# Reading a nanobody interface with a MarR-family regulator

The target was a MarR-family transcriptional regulator, possibly just one domain of it. The binding site covered a helix near the C-terminus, the tail following it, and a neighbouring patch from earlier in the chain.

Target sequence: MGARTAGAPLEERWRDILSVHARTMCEIDRALHPHGLGASDFEVLDLLVTGAPDDGDRCRVQNLVGRVHLSQSALSRLIARLEKDGLVRRSMCAEDRRGVYVTPTSRGRELHAEILPLQRAALARTLGDDEGPRP

Starting nanobody (VHH): QVQLAETGGGLVQPGGARTLSCAASESIFSFVVIGWYRQAPGKPRELVAEISSKGFTNYGDSLKGRFTISRDNAANTVNLQMNNLAPEDTALYYCNAIRIRGGRSEHYWGQGTQVTVSS

All structures and binding outcomes here were computed by a predictive model, not measured. Numbering runs sequentially along each chain rather than following an antibody scheme. Each mutant was built on and compared with the incumbent, the best design up to that point.

## CDR2 and the patch around target L118

The first swap, F56Q, replaced a CDR2 ring that lay against target H35, E114, I115 and L118. Computed binding went down sharply, and no reliable pose emerged. Glutamine was probably too polar for this partly greasy patch.

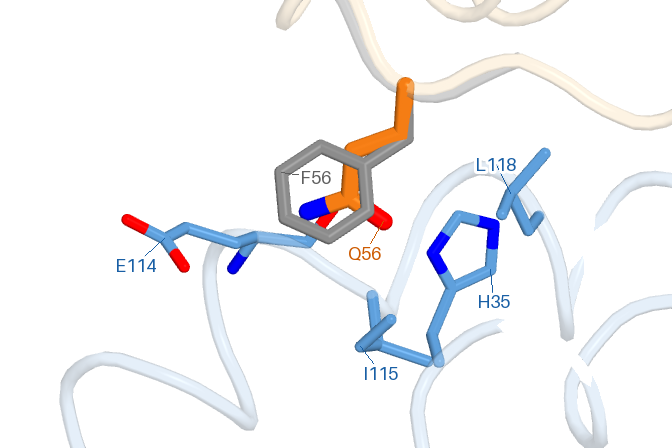
F56Q overlaid on the earlier pose, with the old side chain gray, the new one orange, and target H35, E114, I115 and L118 blue. Here and below, any dashes link polar atoms that lie close in one sampled model; a bond that most other predictions lack is treated as absent in the text.

Next came K54E, F56D and N58D together. Beside the F56 patch, K54 had touched target E114 and P117, while N58 had hydrogen-bonded to target H35 and the A31 backbone. The mutant was far inferior by the score and could not be placed with confidence. Three new acids near target E114 may have been repelled, though losing the ring could have been enough.

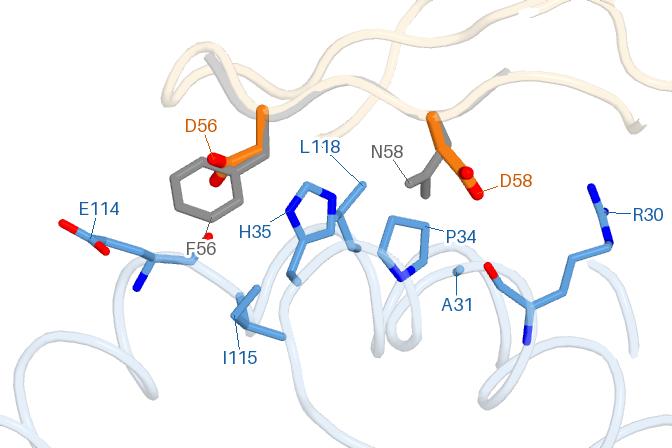
F56D and N58D overlaid on the earlier pose near target A31, H35, E114 and L118.

S52E changed a small residue resting on target L118. Computed binding fell steeply, leaving no trustworthy pose. Glutamate likely needed more room and more water than this spot offered.

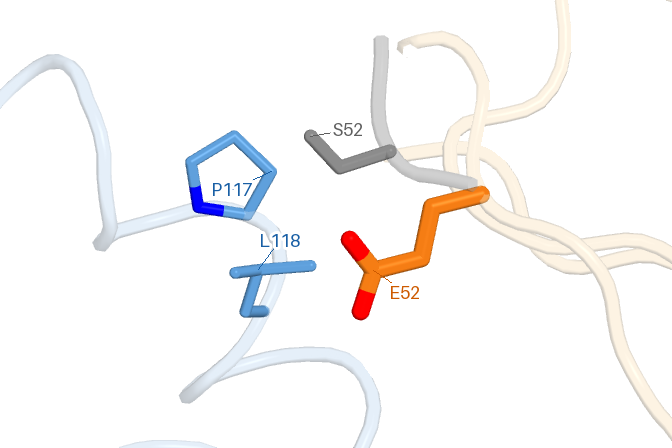
S52E beside target P117 and L118.

## Both ends of the site: the target's tail and H35

In CDR3, H107Y replaced a histidine that touched target A124 and D130 and hydrogen-bonded to the A124 backbone. It proved far inferior by the score, with no dependable pose. The lost bond or a poorly accommodated hydroxyl might have been responsible.

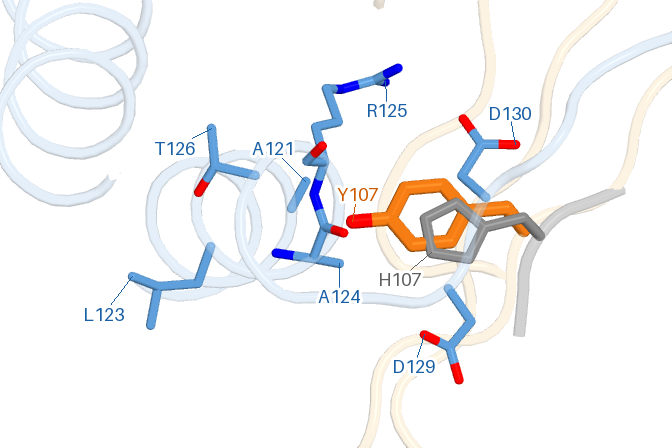
H107Y overlaid on the earlier pose near target A124, D129 and D130.

F56L exchanged the ring on target H35, E114, I115 and L118 for a smaller aliphatic group. Computed binding went up greatly, and this mutant became the incumbent. Leucine kept all four partners, although elsewhere Y37 lost its hydrogen bond to target R125 and I98 left target A121. The contacts alone did not explain the gain, but leucine may have fitted more comfortably while staying hydrophobic.

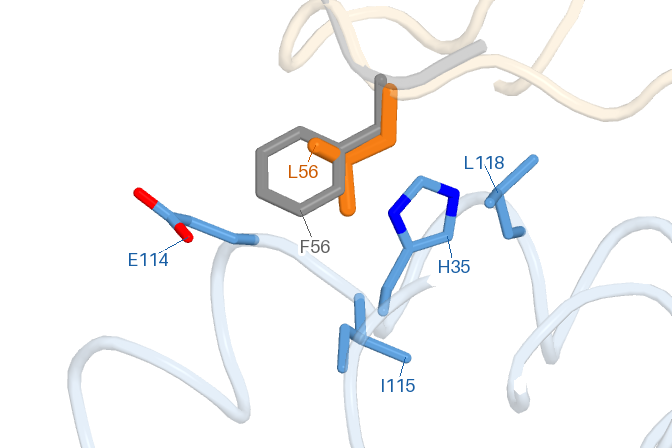
F56L against target H35, E114, I115 and L118.

S52K, L56F and Y59M altered the serine on target L118, the leucine sharing that patch, and a tyrosine grazing target R30. By the score, the combination was far inferior, and its placement was uncertain. It restored the less favored phenylalanine, and lysine may have crowded position 52.

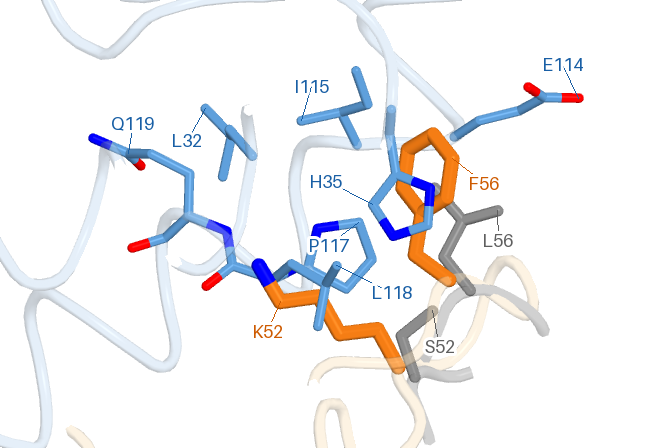
L56F and S52K overlaid on the earlier pose near target H35, P117 and L118.

## Along the helix and across to target A31

I100T shortened a CDR3 side chain that leaned on target R120. Computed binding dropped a long way. Threonine made no lasting target contact, while S52 picked up target P117. Isoleucine had probably covered the hydrocarbon part of the arginine, which a smaller, polar residue would do poorly.

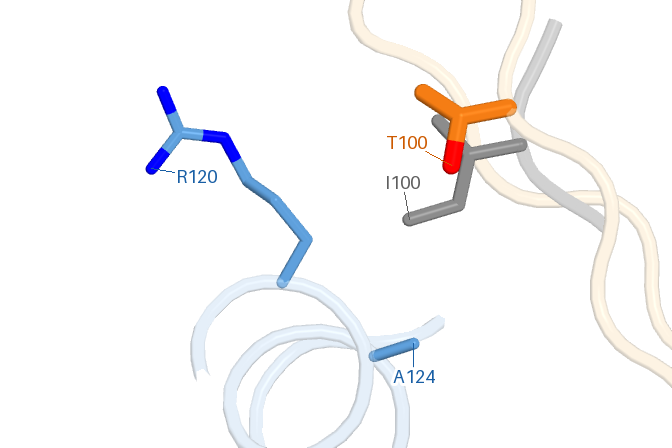
I100T near target R120 and A124.

S52Q put a neutral amide in place of the serine on target L118. The result was far inferior by the score, without a credible pose. Since uncharged glutamine fared like glutamate, length looked a likelier problem than charge.

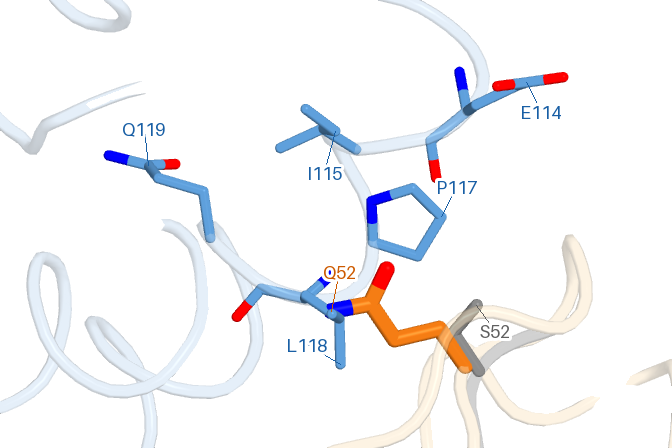
S52Q overlaid on the earlier pose near target E114, P117 and L118.

N58S, Y59E and S105I arrived together. In the incumbent, N58 lay on target A31, Y59 brushed target R30, and S105 sat on target A124. Computed binding went down heavily. All three contacts survived, and V32 lost its contact with target A121. So modest a change did not readily explain the drop, and no single swap could be blamed.

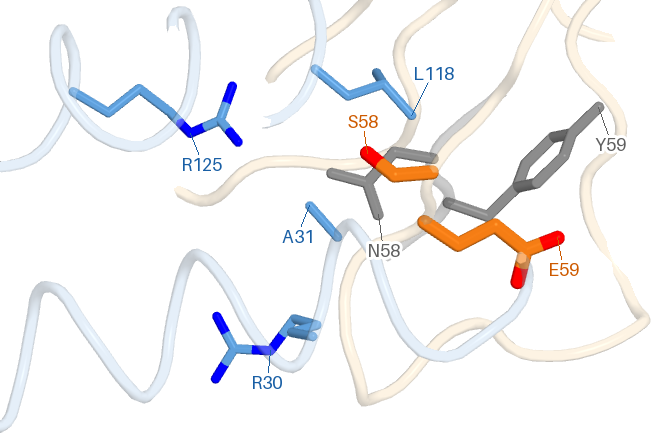
N58S and Y59E near target R30 and A31.

N58K alone replaced the asparagine against target A31. It was far inferior by the score and gave no reliable pose. A long, positive side chain may have been unwelcome near target R30 and R125.

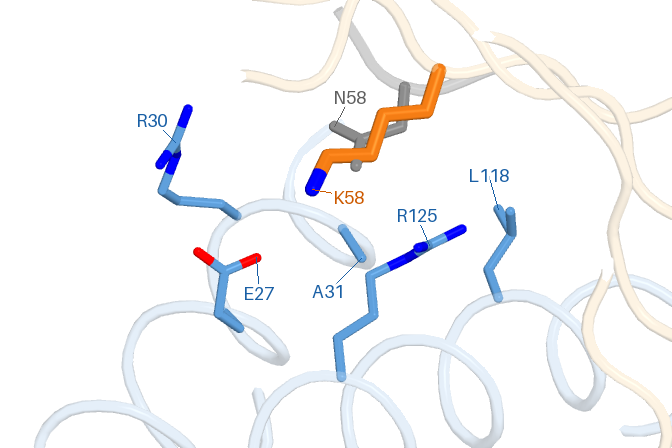
N58K with target E27, R30, A31 and R125.

## The helix face from target P117 to A124

V33I, S53F and L56I changed a CDR1 valine on target A121, a serine skimming target P117, and the leucine in the target's H35 and L118 patch. Computed binding went far down, and the nanobody found no convincing placement. Added bulk against the helix or altered branching at position 56 could each have contributed.

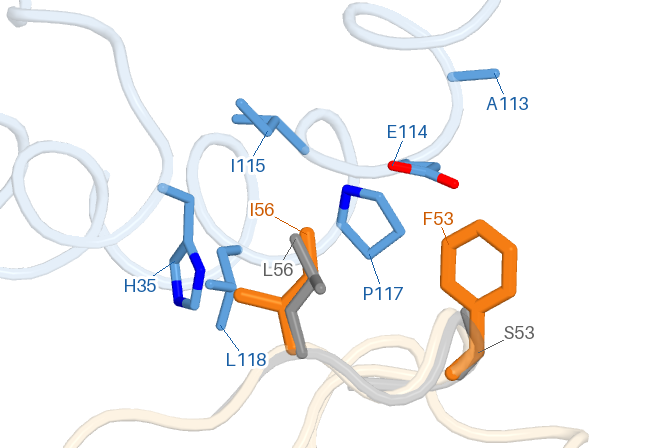
S53F and L56I overlaid on the earlier pose near target H35, P117 and L118.

Another mutant combined S53N, S105G and H107F. S53 had scarcely reached target P117, and S105 had rested on target A124. H107 had touched target A124 and D130, by now hydrogen-bonding to the D130 backbone. This mutant was superior by the score, and all three swaps joined L56 in the new incumbent.

N53 settled against target P117, and F107 spread across target A124, G128, D129 and D130. G105 only grazed target A124, and I98 lost its contact there. Broader coverage of the proline and tail plausibly outweighed those losses, but no swap could be credited alone.

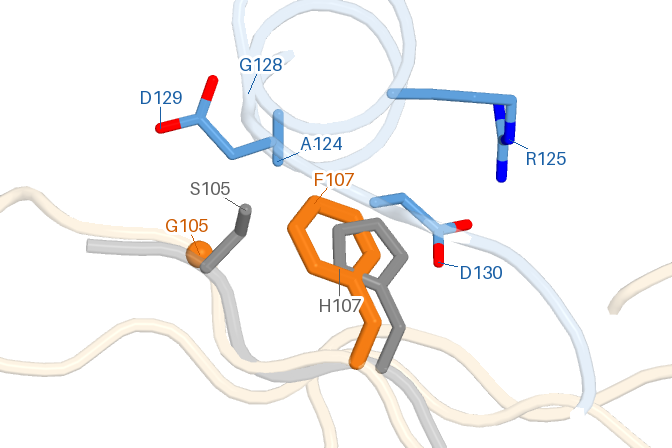
H107F and S105G beside target A124, G128, D129 and D130.

V33K replaced the valine on target A121. Computed binding declined steeply, with no dependable pose. An alanine on a helix face offers nothing to pair with a charge, so lysine was probably both too long and too polar.

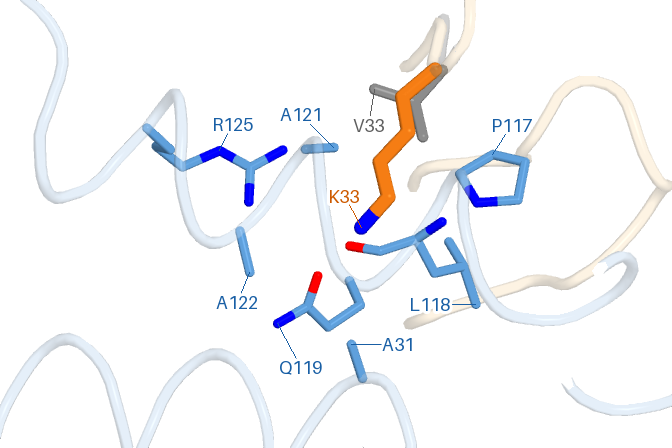
V33K overlaid on the earlier pose near target L118, A121 and R125.

S52T added a methyl group to the serine on target L118. The score was about level, so the incumbent stayed. T52 touched both target P117 and L118, and N58 traded its packing on target A31 for hydrogen bonds to that residue's backbone and target H35. Meanwhile V32 left target A121 and N53 left target P117. Threonine seemed small enough to fit, with gains and losses roughly cancelling.

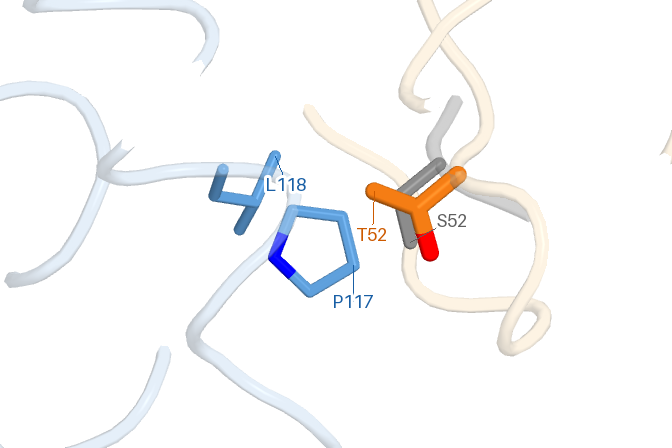
S52T against target P117 and L118.

## Target R125 and the contacts on either side

E50R, L56F and F107A changed the glutamate salt-bridged to target R125, the leucine by target H35 and L118, and the ring on target A124 and the tail. The mutant came out far inferior by the score, with no trustworthy pose. Facing arginine with arginine was a likely cost, as were reverting position 56 and removing the ring at 107.

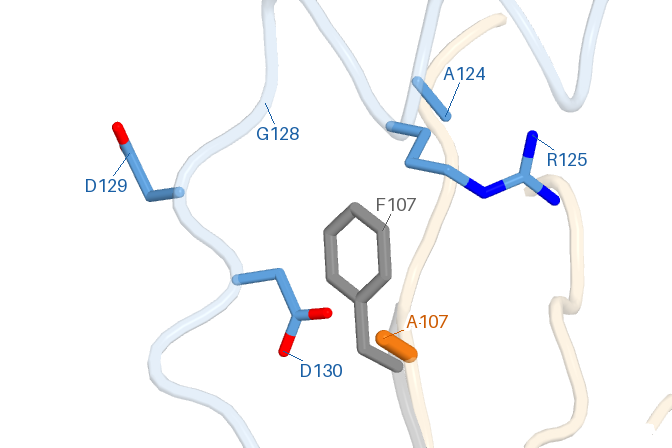
F107A overlaid on the earlier pose near target A124, G128, D129 and D130.

N53Q lengthened the amide lying on target P117. Computed binding was essentially unchanged, and N53 was kept. Glutamine held the same contact, and K54 additionally reached target A113, suggesting some room to spare at position 53.

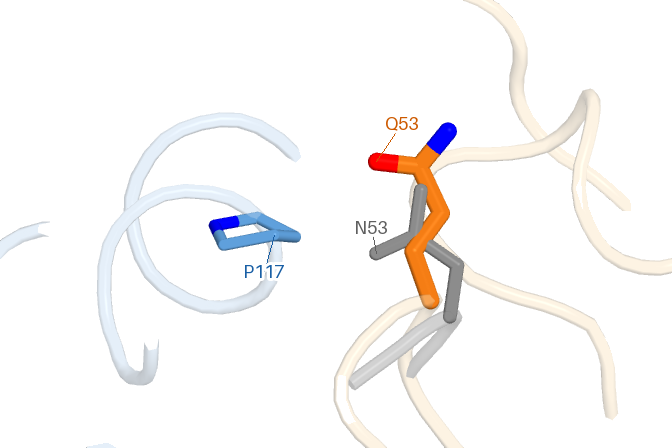
N53Q beside target P117.

V32M, E50K and F107I replaced the valine on target P117 and A121, the acid paired with target R125, and the ring along the target's tail. Computed binding went down sharply, and no pose could be trusted. Charge reversal at position 50 was again a suspect, though it was never separated from other swaps.

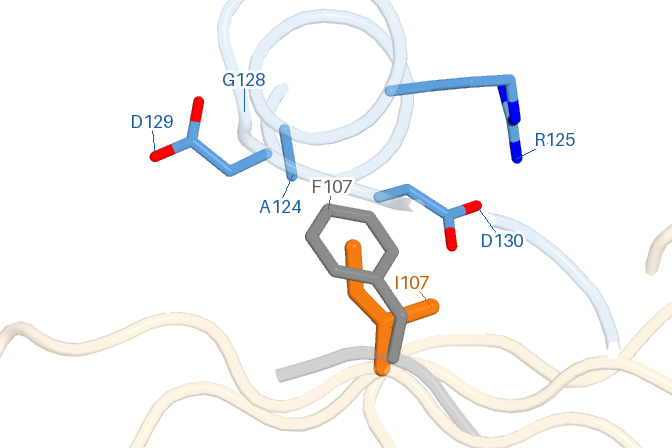
F107I overlaid on the earlier pose near target A124, R125 and D130.

## The interface as a whole

The best design carried S53N, F56L, S105G and H107F. It was far superior to the start by the score, and its interface was predicted with moderate confidence.

Final sequence: QVQLAETGGGLVQPGGARTLSCAASESIFSFVVIGWYRQAPGKPRELVAEISNKGLTNYGDSLKGRFTISRDNAANTVNLQMNNLAPEDTALYYCNAIRIRGGRGEFYWGQGTQVTVSS

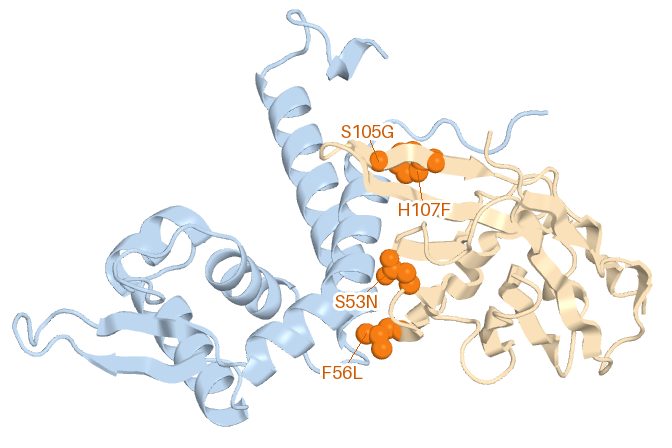
The final complex, with the target pale blue, the binder pale orange, and side chains that differ from the start as orange spheres.

On the helix, the predictions favored compact side chains. The clearest preference was leucine at binder position 56, against target H35, E114, I115 and L118. Position 52 suited serine or threonine, and position 53 accepted either amide against target P117. Valines at 32 and 33 covered target A121, and asparagine at 58 met target A31. Isoleucine was preferred to threonine at 100, although its contact with target R120 was not evident in the final model.

Along the tail, the favored design used aromatic surfaces: binder F107 and W109 around target G128 to P133, with Y94 and R45 also meeting that proline. Binder E50 and Y37 engaged target R125, and binder D61 formed a salt bridge with target R30. None of these polar pairings was tested in isolation.

The predictions argued against long side chains at 52, lysine at 33 or 58, polar residues at 56 and tyrosine at 107. With less certainty, because those swaps came in combinations, they also disfavored a positive charge at 50 and losing the ring at 107.